# Fitting a nanobody to the surface of PqqD

A surface that mixes carboxylates, nonpolar side chains and exposed backbone poses a chemical problem: a binder must displace water while compensating the polar groups it buries. The target here, the pyrroloquinoline quinone biosynthesis peptide chaperone PqqD from Deinococcus, presented such a site. All structures and binding changes came from computational modelling, not measurement.

Target sequence: MTLRLYRGARLRYDRTRDQHVLLRAEEVTELNATAHEILSLCDGRTQAALVDELRSRYPQADPDDLAADVAEFLAEAHASQWVQRDGSGQDGAERAEPEQEGAGQDVTGHDGVGA

Starting nanobody: QVQLQESGGGLVMTGGSLRLSCAVSGRTFLLNPMAWFRQAPGKEREFVSGMLLDTDSTYSADSVKDRFTISRDKTKNTVYLQMNSLKPEDTAVYYCAANTSGRSGREAFEGGMDYWGQGTQVTVSS

Co-folded model of the target and the binder:
Amino acid sequence: MTLRLYRGARLRYDRTRDQHVLLRAEEVTELNATAHEILSLCDGRTQAALVDELRSRYPQADPDDLAADVAEFLAEAHASQWVQRDGSGQDGAERAEPEQEGAGQDVTGHDGVGA
Amino acid sequence: QVQLQESGGGLVMTGGSLRLSCAVSGRTFLLNPMAWFRQAPGKEREFVSGMLLDTDSTYSADSVKDRFTISRDKTKNTVYLQMNSLKPEDTAVYYCAANTSGRSGREAFEGGMDYWGQGTQVTVSS
């Protein structure tokens, strides 16, 4: 199971709001820093790889709590069409593509996603 | 999966002060924001003050912003409401609330909160 932003969804930094946002289906959603960081790691990696990366960044966090919070966040993000999973049967996405299509709108956000 | 517990309410005279505490337990990695709401008898619950935990930015309702201060203890995931110059119209049940959905900004407080405490009574007497 690999994770990507839902098709057409994009992360941006909104300088007017001084906030990271998710753009999807003509909706703008303001994100806290943790949510933006998780979504930035949805780049074709597995959930396990994403959790491992976050555990290395936050060694002071309880690792089981972190994993559970990330899992719950990703389930809600999947339900909200922010994120899609390969092999979960979403919209006939049979083959994962590693590249972000439609990227390149902002100056800072996509450089942070690359890990 | 998050539990919120308020404390610090009670009876206080007009002009007095109280400090409310909200302790968070459970999974807190995505906890943000936190806020205080209140509900007076016969009225709808209203926003009092809130904090974005990633930036420490705060927001308060106009009726309280000169008198109430929200703050937090980062080591305990505890949020406080310092209430000064209390008035009888501040009498209400005060609720702690929090989100874990990853949403932020001022509008996070307007869209409804994911978790609520049981409330603590504040009564301001003449």

Numbering ran sequentially along each chain, not by antibody convention. The binder's CDR1 loop lay against target helices, while CDR3 followed the backbone at target Glu30 and Asn32. Each mutant was built from the best design so far, the incumbent.

## S57T and T100R

Neither Ser57 in CDR2 nor Thr100 in CDR3 had steady contact with the target. The mutant ranked higher and became the incumbent. Arg100 formed salt bridges with target Asp69 and Glu72 while Thr57 remained uninvolved, suggesting charge pairing as the cause, though neither swap was tested alone.

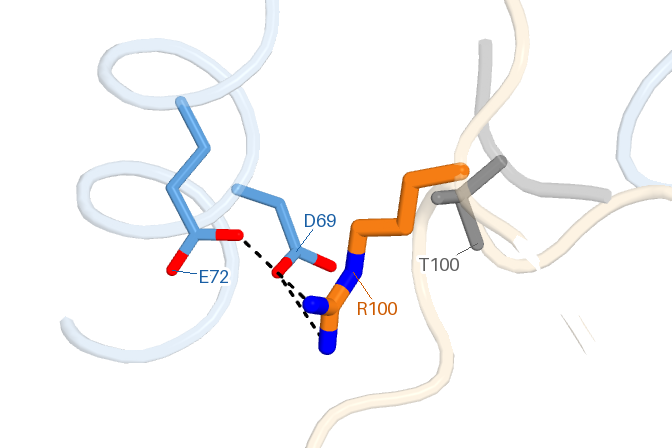
T100R is shown with the old side chain gray, the new one orange, and target Asp69 and Glu72 blue. These views use one predicted model apiece and draw its polar contacts as dashes; the discussion ignores those that don't recur across predictions.

## R100T and R103W

In CDR3, Arg100 bridged those two carboxylates, and Arg103 rested against target Thr29 and Trp82. The calculation strongly disfavored the swaps, and no reliable binding arrangement emerged. Since the starting design had accommodated Thr100, suspicion fell on the bulky, uncharged Trp103.

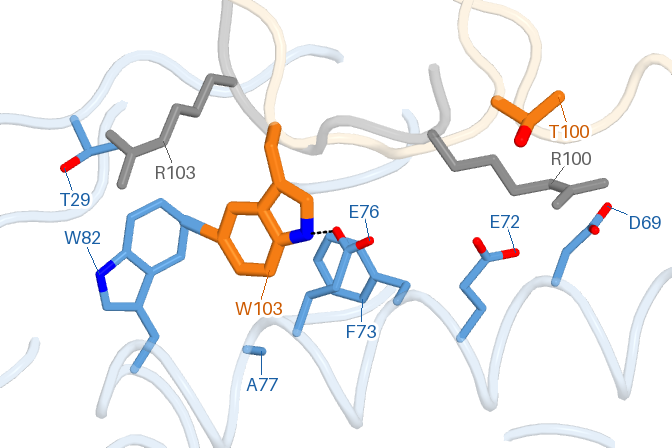
R100T and R103W are shown with target Thr29, Asp69, Glu72 and Trp82.

## R27N and E107L

Arg27 in CDR1 paired with target Asp69 and Glu72, whereas Glu107 in CDR3 only grazed target Thr29. This mutant was a far poorer predicted binder and could not be placed confidently. Asparagine probably lacked the reach and charge to replace arginine.

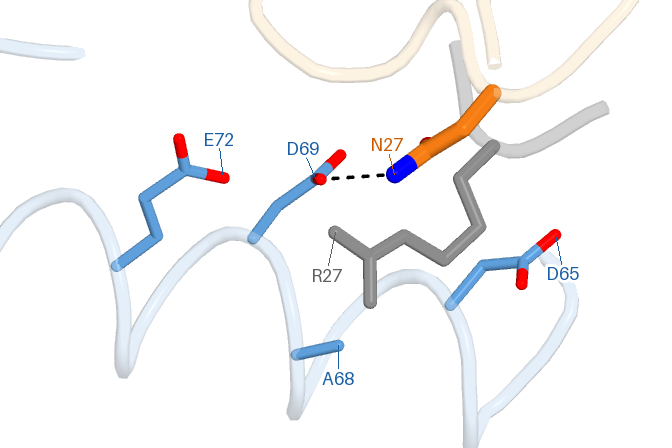
R27N appears with target Asp65, Ala68, Asp69 and Glu72.

## L30S and G111R

Leu30 in CDR1 touched target Thr34, Ile38, Asp69 and Phe73; Gly111 in CDR3 had no steady partner. The pair was computed to be favorable and was carried forward.

Ser30 kept a backbone hydrogen bond to target Asp69 and added another through its hydroxyl. Binder Phe29 gained target Ile38 and Leu54, although Arg27 lost its bridge to Asp69. The smaller serine may have let Phe29 settle deeper. Arg111 made no lasting contact, but its charge might also have contributed.

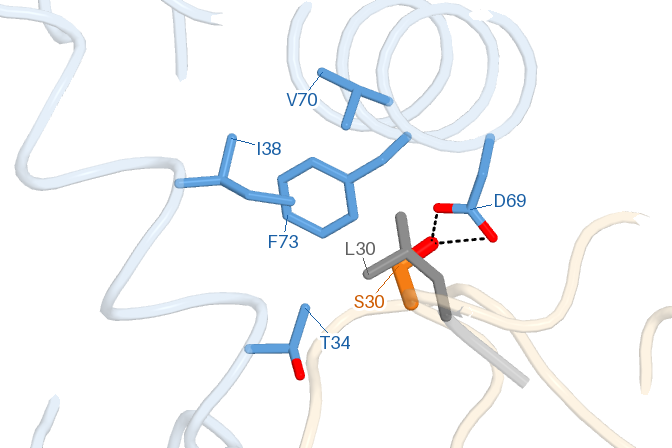
L30S is drawn with target Thr34, Ile38, Asp69 and Phe73.

## S30L and R100T

Binder Ser30 and Arg100 both engaged target Asp69 and Phe73, with Arg100 also bridging Glu72. Restoring the original residues was predicted to be harmful. Leu30 recovered its nonpolar contacts but made no hydrogen bond, and Thr100 found no partner. Extra packing apparently could not repay the lost polar interactions.

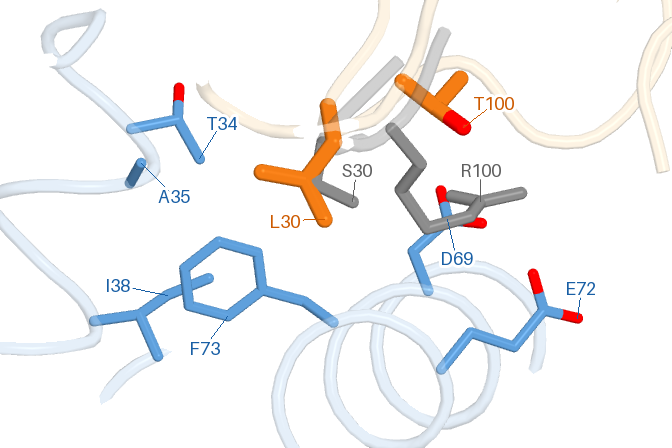
S30L and R100T are shown with target Thr34, Ile38, Asp69, Glu72 and Phe73.

## G102N and R103D

Gly102 in CDR3 shared a backbone hydrogen bond with target Asn32, beside Arg103 on target Thr29 and Trp82. The mutant ranked far lower, with no dependable pose. Reversing a charge near an acidic surface was a plausible cause, though losing glycine's flexibility could have mattered.

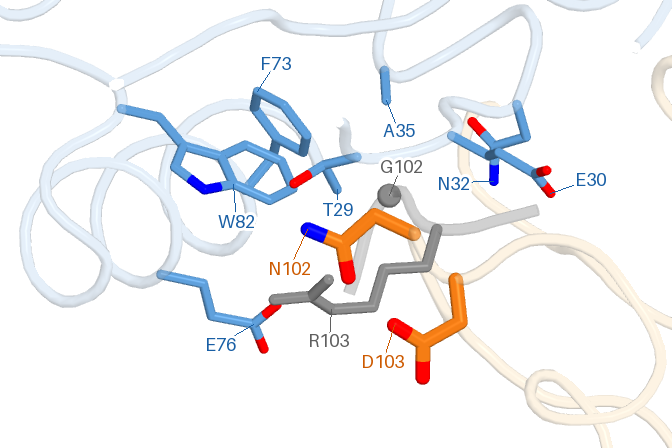
G102N and R103D appear with target Thr29, Glu30, Asn32, Glu76 and Trp82.

## S30G and R100I

The binder's Ser30 hydroxyl and Arg100 guanidinium both met target Asp69. These swaps were computed to be highly unfavorable. Gly30 merely brushed target Thr34, and Ile100 lay against Asp69 and Glu72, probably covering their charges without compensating them.

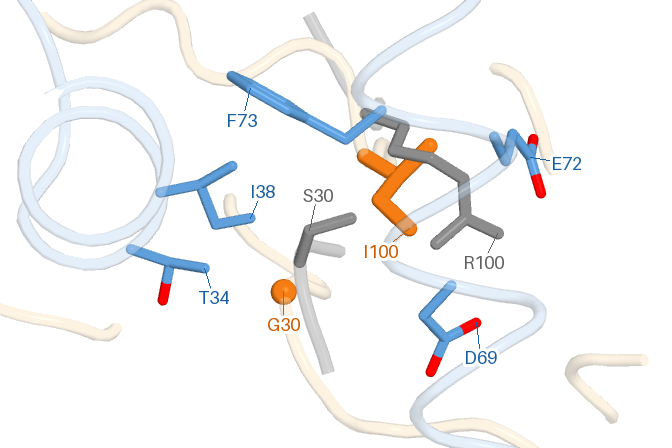
S30G and R100I are drawn with target Thr34, Asp69 and Glu72.

## T28V and S104T

Thr28 in CDR1 lightly touched target Asp69. Ser104 in CDR3 lay along target Glu30, Leu31 and Asn32, bonding backbone to backbone with Glu30. The result was a much poorer predicted binder with no trustworthy placement. An added methyl at 104 might have crowded the backbone pairing, but the contacts did not establish a cause.

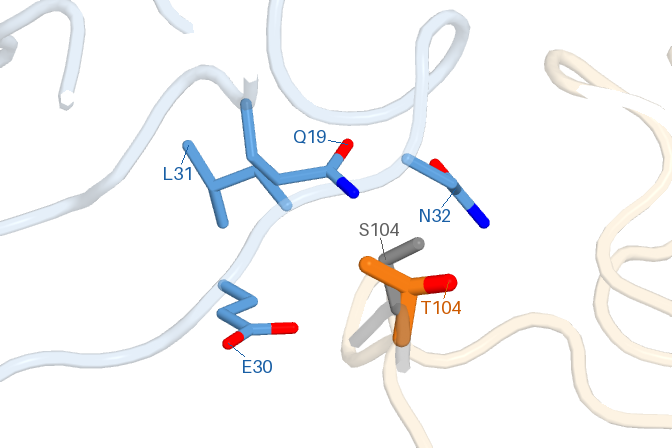
S104T is shown with target Gln19, Glu30, Leu31 and Asn32.

## S30F and R103K

Binder Ser30 hydrogen-bonded to target Asp69, and Arg103 leaned on target Thr29 and Trp82. The swaps were predicted to be very harmful, leaving the pose uncertain. Phenylalanine offered bulk without a hydroxyl, while lysine kept the charge without arginine's flat guanidinium; either could have been responsible.

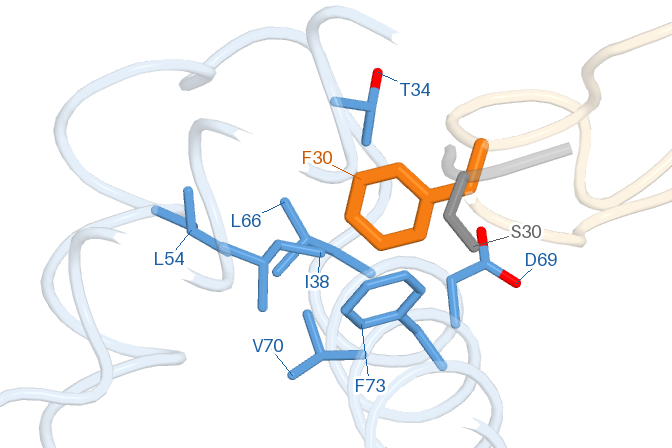
S30F appears with target Thr34, Ile38, Asp69 and Phe73.

## S30R and G102W

Binder Ser30 and Gly102 made hydrogen bonds to target Asp69 and Asn32, respectively. This mutant ranked lower. In a shifted pose, Arg30 bridged to target Glu72, and Trp102 kept the backbone bond while reaching target Thr29, Phe73 and Trp82. However, the serine's hydroxyl bond disappeared and binder Arg103 lost Thr29, so the new contacts seemingly came at the expense of better ones.

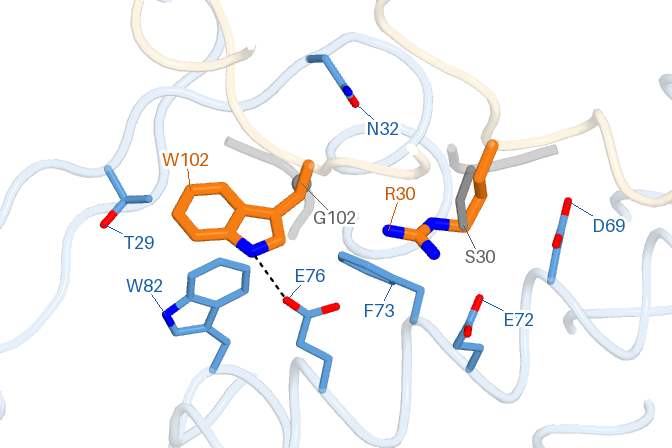
S30R and G102W are drawn with target Thr29, Asn32, Asp69, Glu72, Phe73 and Trp82.

## G26D and S30D

In CDR1, Gly26 skimmed target Asp65, and Ser30 bonded to target Asp69. The pair was heavily disfavored by the calculation, and no convincing complex resulted. Repulsion between the added carboxylates and the acidic helix was the likely reason.

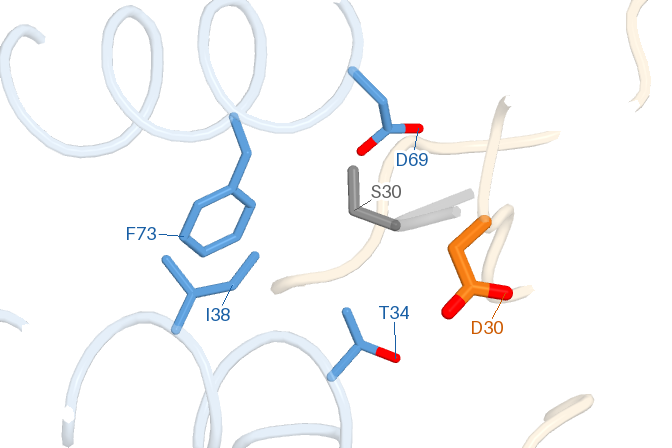
S30D is overlaid on the incumbent's pose, with target Thr34, Ile38, Asp69 and Phe73.

## R27Y and F29S

Binder Arg27 paired with target Glu72, while Phe29 nestled among target residues including Ile38, Leu54, Tyr58, Leu66 and Val70. The mutant ranked far lower and lacked a reliable pose. It presumably suffered from surrendering both a salt bridge and a hydrophobic anchor.

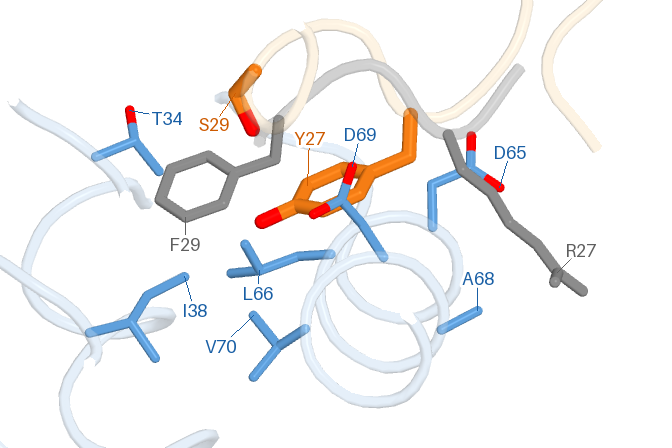
R27Y and F29S are overlaid on the incumbent's pose, with target Ile38, Leu66, Ala68, Asp69 and Val70.

## F29L and R103L

Binder Phe29 occupied that nonpolar pocket, and Arg103 contacted target Thr29 and Trp82. Leucine at both positions was computed to be very unfavorable, with no secure placement. Hydrophobicity alone apparently could not replace the original shape or charge at one or both sites.

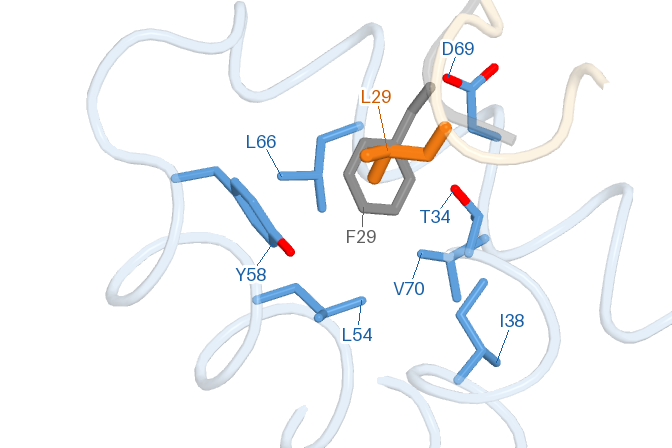
F29L is shown with target Ile38, Leu54, Tyr58, Leu66 and Val70.

## T28A and F29K

Binder Thr28 scarcely met target Asp69, whereas Phe29 filled the pocket. The calculation strongly disfavored this mutant and left its pose unresolved. The cost of burying a charged lysine among nonpolar side chains offered the simplest explanation.

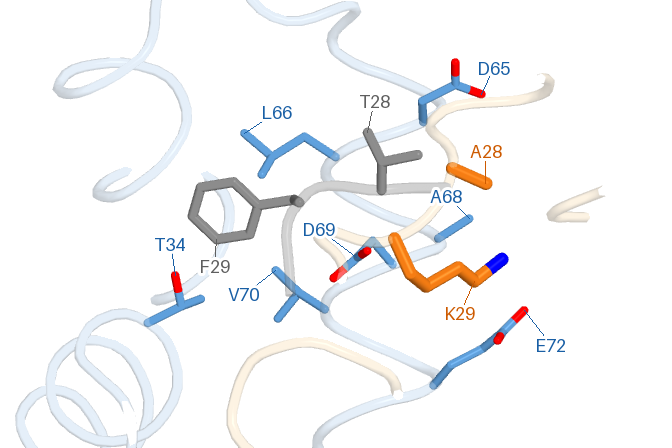
T28A and F29K are overlaid on the incumbent's pose, with target Thr34, Leu66, Asp69 and Val70.

## M34V and N99S

Neither Met34 in CDR1 nor Asn99 in CDR3 consistently touched the target. The swaps were predicted to be helpful and were kept. Val34 and Ser99 made no steady contact either, so the interface did not explain the gain; an effect on loop shape was possible.

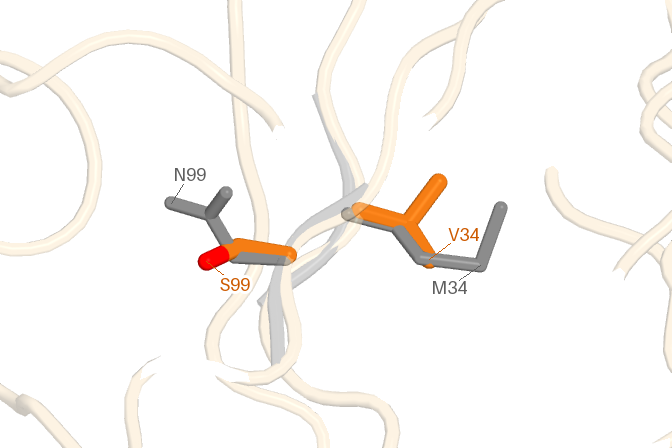
M34V and N99S are shown, with no target residue near enough to draw.

## What the predictions favored

The best design carried L30S, M34V, S57T, N99S, T100R and G111R, and was a far better predicted binder than the start.

Final nanobody: QVQLQESGGGLVMTGGSLRLSCAVSGRTFSLNPVAWFRQAPGKEREFVSGMLLDTDTTYSADSVKDRFTISRDKTKNTVYLQMNSLKPEDTAVYYCAASRSGRSGREAFERGMDYWGQGTQVTVSS

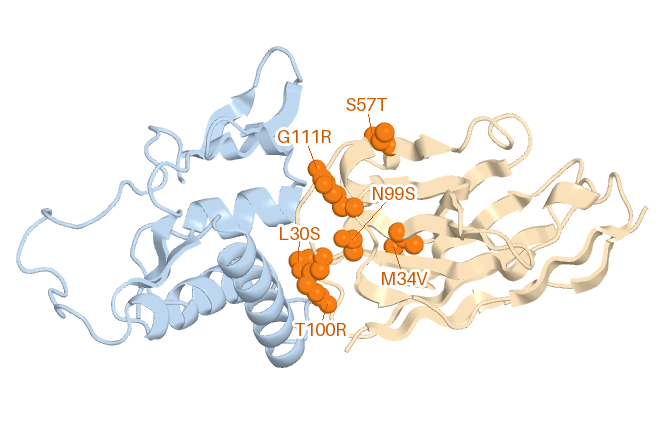
The whole complex is shown with the target pale blue, the binder pale orange and the changed side chains as orange spheres.

The predictions favored an aromatic anchor flanked by partners for the target's carboxylates. On the binder, that meant phenylalanine at 29 for the nonpolar pocket, a small hydrogen-bond donor at 30 for target Asp69, and arginines at 27 and 100 for the acidic helix. Small Gly102 and Ser104 paired with target backbone, while Arg103 lay against target Thr29 and Trp82.

Because swaps came in pairs, these individual preferences remained inferences. Together, the calculations argued against adding acidic residues near the target's carboxylates, placing bulky groups at binder positions 30 or 102, and giving up Phe29 or the interface arginines.